Client: My target is a bacterial Phage-Barnase-EndoU-ColicinE5/D-RelE like nuclease 2 domain-containing protein: MPLLIYEISDKMTQDSNLLWTGHSFNNVPIRLTRERWQHILKEHPEMQAQYERVLETLENPDLIQIDDSTGGLLALRFYPLIPESRRFVIVVYLEISNYDGFITTAYLRKQPSSNKRIIWTKQ

The starting antibody Fv is: VH: EVQLVQSGAEVKKPGSSVKVSCKASGGSFFRYSISWVRQAPGQGLEWMGVIYPVSDYTNYAQKFQGRVTITADESTSTAYMELSSLRSEDTAVYYCARPRHPLSPMTLHYWGQGTLVTVSS VL: NFMLTQPHSVSESPGKTVTISCTRSSGSIGDGGVQWYQQRPGSAPTTVIYENNKRPSGVPDRFSGSIDSSSNSASLTISGLKTEDEADYYCQSHDDDGYTWVFGGGTKLTVL

Computed backbone of the complex, before any changes:
């Protein structure tokens, strides 16, 4: 096996903190790292049981908002069977380039924030 | 195919502890919650607690708070339930169970075969 | 902190229809989903209804689940009863935080 291919394979597996990679509505690769997941759990303890819904919300949102002050994107999905009043999963992420992005945080809300602009909705 | 295989039956004395294992195969371990449910002879199902391996989060039924510890080892795809300060009324079949799908985490679809724990003096 | 109350036993003849009730003492029935389990003697439970009214693959369509918000109850309905339906049936729900599972007391179904 060529050294160059072996080195590329090693680089692709070096991120031992990588939990998941999905694709945004813009088809940009979006990473979720262990560090970001631990940050989410610390700041938003309601997310303890919501890991899979974070993944689904990123790839199959009901709507996308943008924070015009930061350029951050919010993927939102409604889950009628979440057993509390906050039934929107919100995933906040950045698209660094057309080829890379990452999830910054996630949380539950009762409704979409009225102060963030909606840029896309599912038909 | 998903299987949950539990450790074998145990006979314990009052005041001791028991640790039951639940090894998962046929699917991802990390992404599923694992619940522990017991059933005393002739009685109904009683939920004891849950672990979410992905977050290392646990929650226990109030009745077992302080006596039960649920853990998970991702490297062996095994969950454990330890119950301390055993009494004769802890005699029961102990089950582990997990959801069918990670997005339906409130269901208990796959069940282990059960582990009989007998507490006798 | 709530209870799920089921009748202790029900019986009905083959070919008929039976309904098993599950009444929640506080909080809303059906929020977070109600599950129903069938258990035969000496066996682990199996799921017959999940998320209020959904059937796992392999469960016959004569099993159905429903929610009645006015009585704060869930129901398991089994039509076209067969002798193999004789078993214990448990409902299960969650408290409002989604981290505590609660079972009903169980109902013994006899098919005579």
């Amino acid at each position: 096996m060529p050294l160059l291919i072996y080195e590329i394979s090693d680089k692709m597996t070096q991120d031992s903190n990588l939990l998941w990679t999905g694709h945004s509505f813009n088809n940009v690769p979006i990473r979720l790292t262990r560090e970001r997941w631990q940050h989410i759990l610390k700041e938003h303890p309601e997310m303890q049981a919501q890991y899979e819904r974070v993944l689904e919300t990123l790839e199959n949102p009901d709507l996308i908002q943008i924070d015009d002050s930061t350029g951050g994107l919010l993927a939102l999905r409604f889950y009628p069977l979440i057993p509390e009043s906050r039934r929107f999963v919100i995933v906040v992420y950045l698209e660094i380039s057309n080829y890379d992005g990452f999830i910054t945080t996630a949380y539950l809300r009762k409704q979409p924030s009225s102060n963030k602009r909606i840029i896309w909705t599912k038909q | 195919e998903v299987q949950l295989v539990q450790s074998g039956a145990e006979v314990k004395k009052p005041g001791s502890s028991v640790k039951v294992s639940c090894k998962a195969s046929g699917g991802s371990f990390f992404r599923y919650s694992i619940s522990w449910v017991r059933q005393a002879p002739g009685q109904g199902l009683e939920w004891m607690g849950v672990i979410y391996p992905v977050s290392d989060y646990t929650n226990y039924a109030q009745k077992f708070q302080g006596r039960v510890t649920i853990t998970a080892d991702e490297s062996t795809s095994t969950a454990y339930m330890e119950l301390s300060s055993l009494r004769s009324e802890d005699t029961a079949v102990y089950y582990c169970a997990r959801p069918r799908h990670p997005l339906s985490p409130m269901t208990l679809h796959y069940w282990g075969q059960g582990t009989l724990v007998t507490v006798s003096s | 902190n709530f209870m799920l109350t089921q009748p202790h036993s029900v019986s009905e003849s083959p070919g008929k229809t039976v309904t098993i009730s599950c009444t929640r003492s506080s909080g809303s029935i059906g929020d977070g989903g109600v599950q129903w389990y069938q258990q035969r003697p000496g066996s682990a439970p199996t799921t017959v209804i999940y998320e209020n009214n959904k059937r796992p693959s392999g469960v016959p369509d004569r099993f159905s689940g429903s929610i009645d918000s006015s009585s704060n109850s869930a129901s398991l309905t089994i039509s076209g009863l067969k002798t193999e339906d004789e078993a214990d049936y448990y409902c299960q729900s969650h408290d409002d935080d989604g981290y505590t599972w609660v079972f009903g007391g169980g109902t013994k179904l006899t098919v005579l």

Where does it sit?

Consultant: The heavy-chain loops mainly cover a largely helical surface around target Q48, Y51 and E52, while light-chain residues reach the target loop from L81 to R87. Numbering is sequential along each chain. All structures and binding effects here are computed rather than measured.

Client: Is light-chain Y99D bad news for binding?

Consultant: Yes, it is predicted to be very bad news. The tyrosine rests against target Q48 and hydrogen-bonds to the backbone of target E46. With aspartate, no reliable binding pose emerges. It probably cannot reach as far, and it brings negative charge near a glutamate. The start remains the baseline.

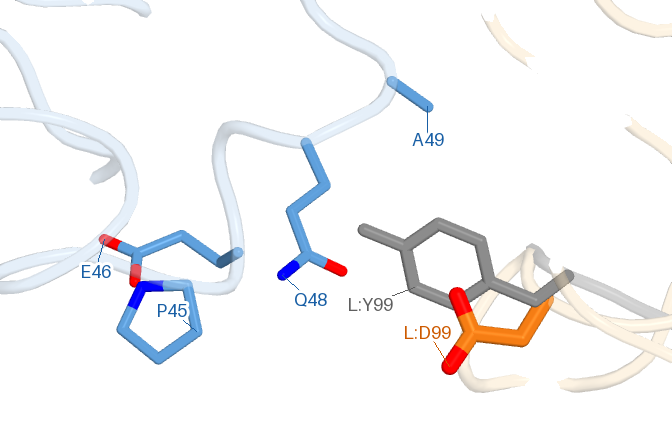
Light-chain Y99D, with the old side chain gray, the new one orange, and target P45, E46, Q48 and A49 blue. The close-ups each come from a single predicted structure, whose polar contacts are dashed; the discussion ignores those that don't recur across predictions.

Client: What is your verdict on heavy-chain R31Y: a help, a hindrance, or neither?

Consultant: A major hindrance, as modelled. The arginine lies against target E52 and forms a salt bridge with it. The tyrosine design has no dependable placement, plausibly because a neutral ring cannot replace that charge pairing.

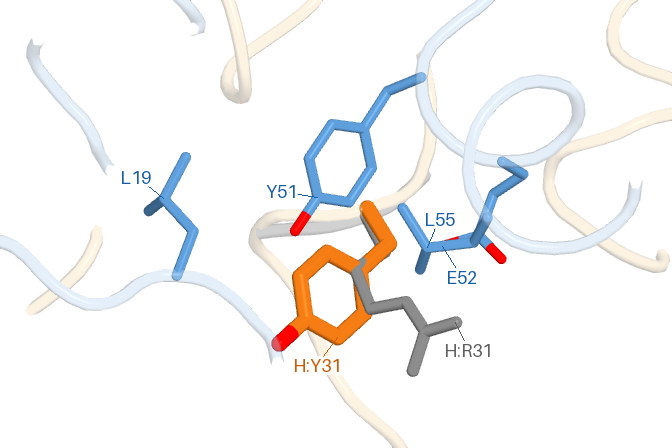
Heavy-chain R31Y laid onto the baseline pose, with target L19, Y51, E52 and L55.

Client: My colleague thinks the light-chain D31W design binds more poorly than the baseline. Is that true?

Consultant: Yes, far more poorly in the prediction. The aspartate forms a salt bridge with target R87, whereas tryptophan leaves the complex uncertain. A bulky, uncharged ring seems a poor partner for this basic end of the loop.

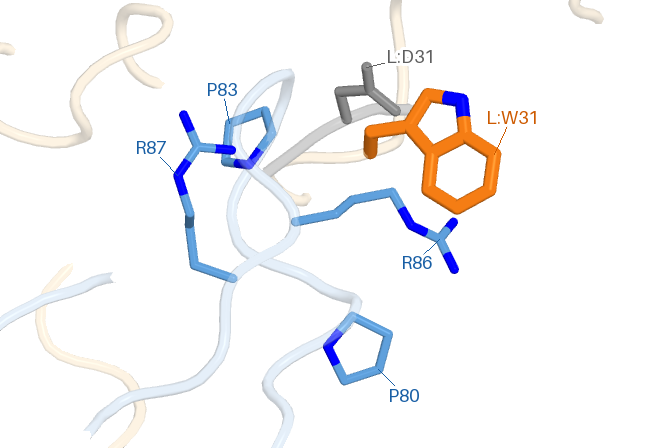
Light-chain D31W beside target P80, P83, R86 and R87.

Client: What happens if we go with light-chain G32S?

Consultant: Predicted binding gets much weaker. The glycine only grazes target L81 and P83, and the serine design finds no convincing pose. Such faint contacts don't explain the loss. Perhaps there is no room for a side chain, or the antibody loop needs a backbone shape that favors glycine.

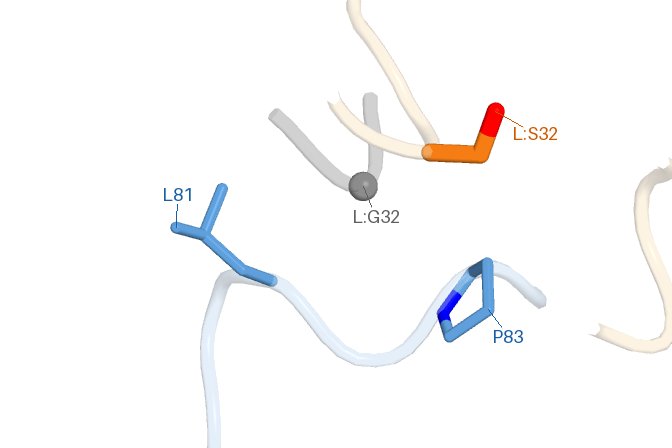
Light-chain G32S with target L81 and P83.

Client: Could you help me understand how light-chain E51G affects recognition?

Consultant: Recognition is expected to suffer badly. The glutamate leans on target L81, presumably through its hydrocarbon portion. Glycine has no side chain to supply that surface, and this design cannot be placed with confidence.

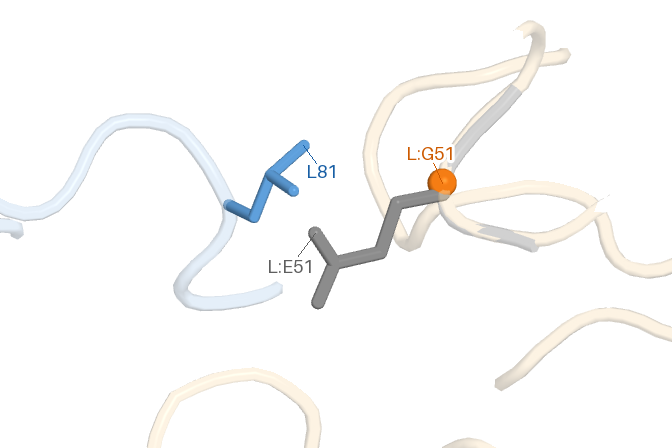
Light-chain E51G superimposed on the baseline pose, near target L81.

Client: May I ask whether heavy-chain P105Y is bad news?

Consultant: It is, with a steep fall in computed binding. The proline just brushes target R53, and the tyrosine design has no trustworthy pose, so contacts say little. The mutation may loosen the third heavy-chain loop, which proline constrains, or crowd the interface.

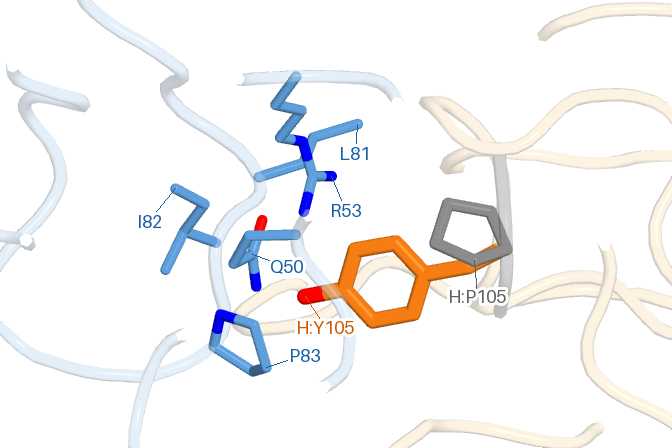
Heavy-chain P105Y laid onto the baseline pose, with target Q50, R53, L81, I82 and P83.

Client: Would heavy-chain V54D help, hinder, or do neither?

Consultant: It is predicted to hinder greatly. The valine sits against target Y51, and its backbone hydrogen-bonds to target W37. Aspartate yields no clear binding arrangement. Burying a charge beside those aromatic residues is likely to be costly.

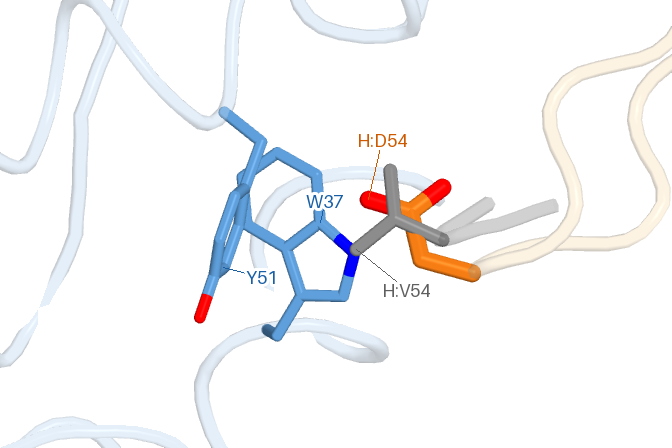
Heavy-chain V54D overlaid on the baseline pose, beside target W37 and Y51.

Client: Is it true, as my colleague suspects, that heavy-chain M106Y weakens binding?

Consultant: No, this design is predicted to bind far more strongly, and it becomes the baseline. Methionine contacts target P83; tyrosine instead rests on target A49 and hydrogen-bonds to target Q50. A ring tipped with a hydroxyl seems to suit this partly polar patch.

Other contacts shift too. Heavy-chain Y52 gains target Q48, while heavy-chain V54 gains target L19 and moves its backbone hydrogen bond from target W37 to R34. Heavy-chain S55 and light-chain Y99 lose their hydrogen bonds to the target backbone.

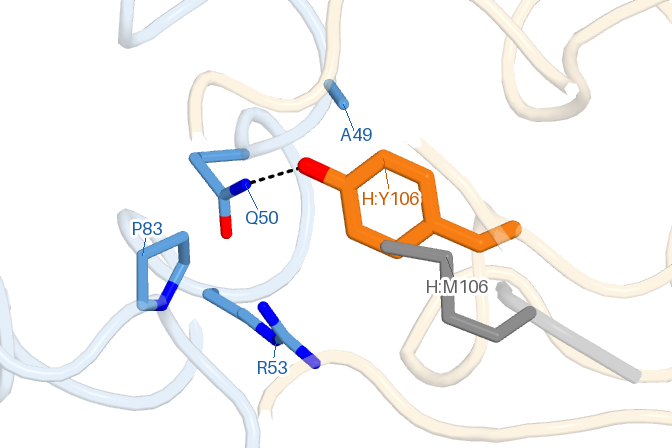
Heavy-chain M106Y among target A49, Q50, R53 and P83.

Client: What happens to binding if we add heavy-chain L103P?

Consultant: It gets much weaker in the prediction. Leucine spans target E52, R53 and E56, with a backbone hydrogen bond to that arginine. Proline keeps only target E52. Neighboring heavy-chain P102 and P105 lose packing, and new contacts from heavy-chain F30, R31 and Y32 apparently cannot compensate. Proline's short reach and missing backbone NH may both matter against this helix.

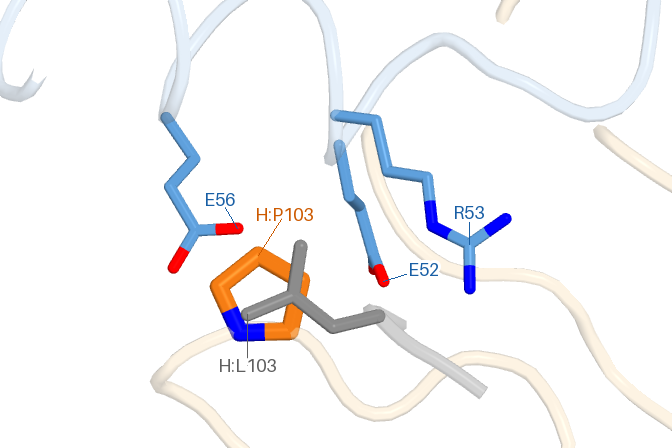
Heavy-chain L103P facing target E52, R53 and E56.

Client: I wonder what heavy-chain R31H does to recognition.

Consultant: Modelled recognition suffers severely. Arginine still pairs with target E52 in the baseline, but the histidine design has no credible pose. Histidine is shorter and mostly neutral, so, like tyrosine earlier, it suggests a need for a long, positive side chain.

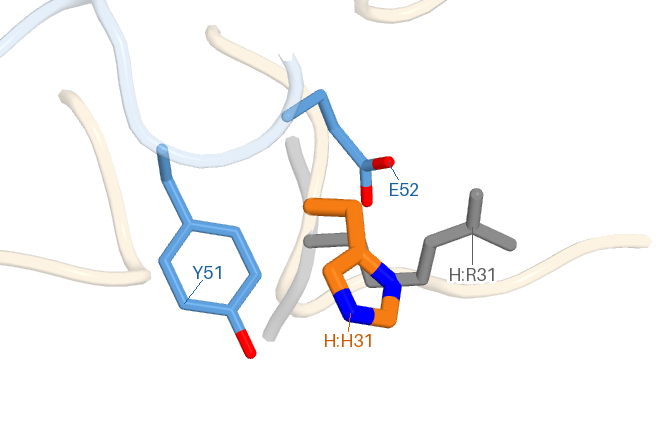
Heavy-chain R31H with target Y51 and E52.

Client: Would heavy-chain Y52N be bad news for binding?

Consultant: Yes, the predicted loss is large. The tyrosine covers target Q48 and A49, while the asparagine design's position is unresolved. A small amide probably cannot replace the ring's broad packing surface.

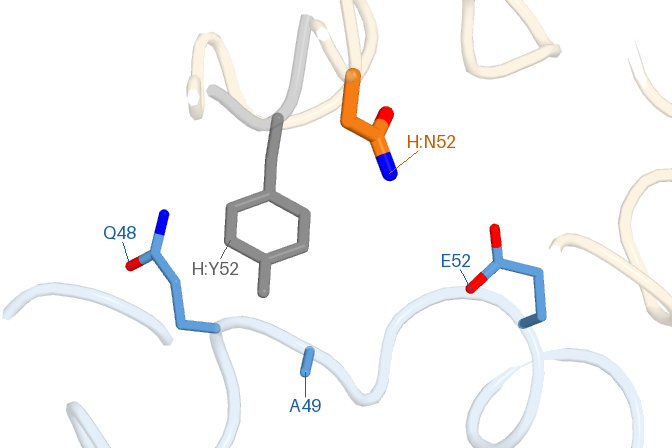
Heavy-chain Y52N near target Q48, A49 and E52.

Client: And your verdict on heavy-chain V54E: help, hindrance, or neither?

Consultant: A serious hindrance to computed binding. The baseline valine nestles against target L19 and Y51; glutamate gives no reliable complex. As with aspartate, charge seems unwelcome on this hydrophobic patch, even on a longer side chain.

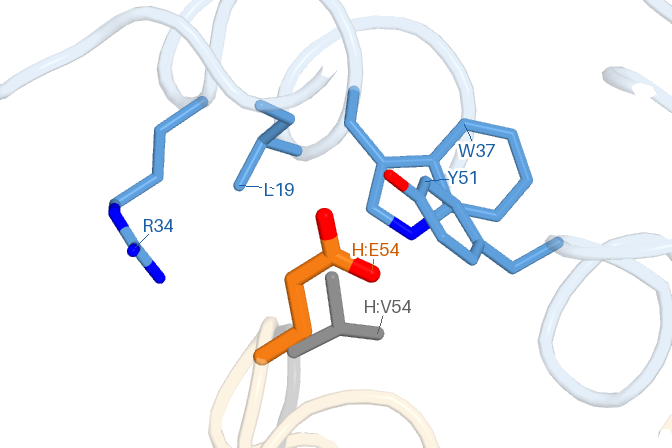
Heavy-chain V54E laid onto the baseline pose, with target L19, R34, W37 and Y51.

Client: My colleague expects heavy-chain V54T to bind more poorly than the baseline. Do you agree?

Consultant: Yes, predicted binding is far poorer. Threonine is nearly valine's shape, with a hydroxyl replacing a methyl, yet its pose is uncertain too. Together, these substitutions suggest that target L19 and Y51 need a nonpolar partner, and being uncharged is not enough.

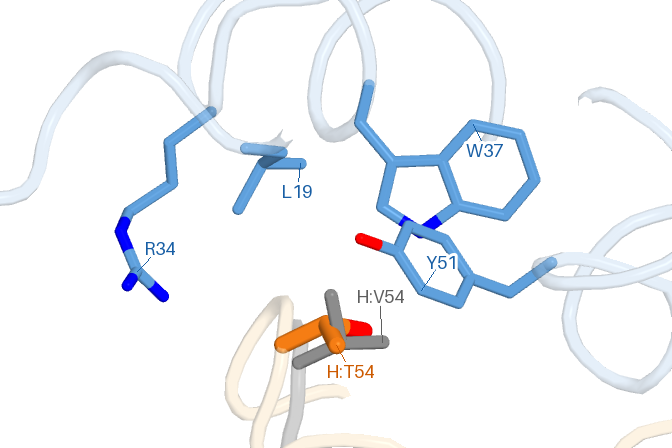
Heavy-chain V54T amid target L19, R34, W37 and Y51.

Client: What happens with heavy-chain S55M?

Consultant: Binding is expected to get much weaker. The baseline serine only skims target W37, Q38 and L41, while methionine presses against target W37, L41 and Y51. However, heavy-chain V54 loses target L19, and heavy-chain E74 loses a salt bridge with target R34. The added bulk may displace contacts worth more than those it makes.

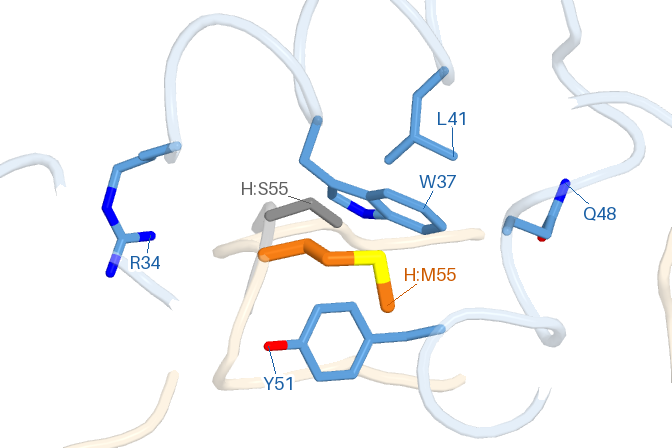
Heavy-chain S55M with target R34, W37, L41, Q48 and Y51.

Client: Could you explain the effect of light-chain H94Y on recognition?

Consultant: Predicted recognition improves, so this mutation joins the baseline. Histidine has no steady target contact, and tyrosine only lightly meets target Q48 and A49, so the benefit may be indirect. Heavy-chain F30 now contacts target L19, the heavy-chain S55 backbone hydrogen-bonds to target Q38, and heavy-chain Y106 hydrogen-bonds to target R53. In exchange, heavy-chain Y106 leaves target A49, and heavy-chain L103 loses its backbone bond to target R53.

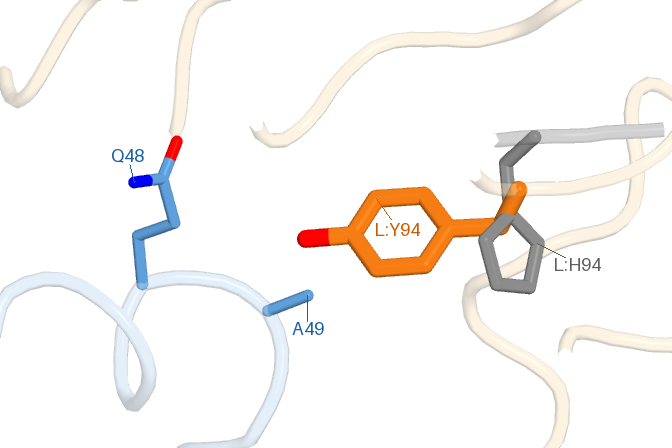
Light-chain H94Y beside target Q48 and A49.

Client: Which design is best overall?

Consultant: The one carrying heavy-chain M106Y and light-chain H94Y. It has a confidently modelled interface and is predicted to bind far better than the start: VH: EVQLVQSGAEVKKPGSSVKVSCKASGGSFFRYSISWVRQAPGQGLEWMGVIYPVSDYTNYAQKFQGRVTITADESTSTAYMELSSLRSEDTAVYYCARPRHPLSPYTLHYWGQGTLVTVSS VL: NFMLTQPHSVSESPGKTVTISCTRSSGSIGDGGVQWYQQRPGSAPTTVIYENNKRPSGVPDRFSGSIDSSSNSASLTISGLKTEDEADYYCQSYDDDGYTWVFGGGTKLTVL

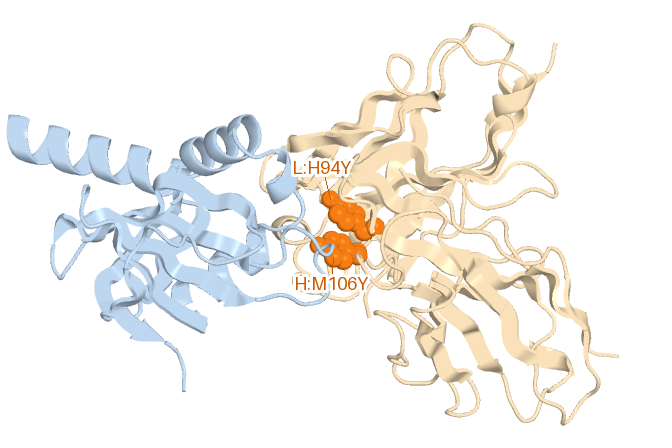
The whole final complex, with the target pale blue, the binder pale orange, and heavy-chain Y106 and light-chain Y94 as orange spheres.

Client: So what does this target want from a binder?

Consultant: The predictions favor complementary charges: heavy-chain R31 for target E52, and light-chain D31 for target R87. Light-chain D96 also pairs with target R86, though no mutation tests it. They favor nonpolar side chains at heavy-chain V54, against target L19 and Y51, and heavy-chain L103, along the helix bearing target R53. Around target Q48 to Q50, they prefer tyrosines at heavy-chain 52 and 106 and light-chain 94 and 99.

They argue against polarity at heavy-chain V54, proline at heavy-chain 103, removing the light-chain E51 side chain, and added bulk at light-chain G32 or heavy-chain S55 and P105. Sparse contact here need not mean spare room.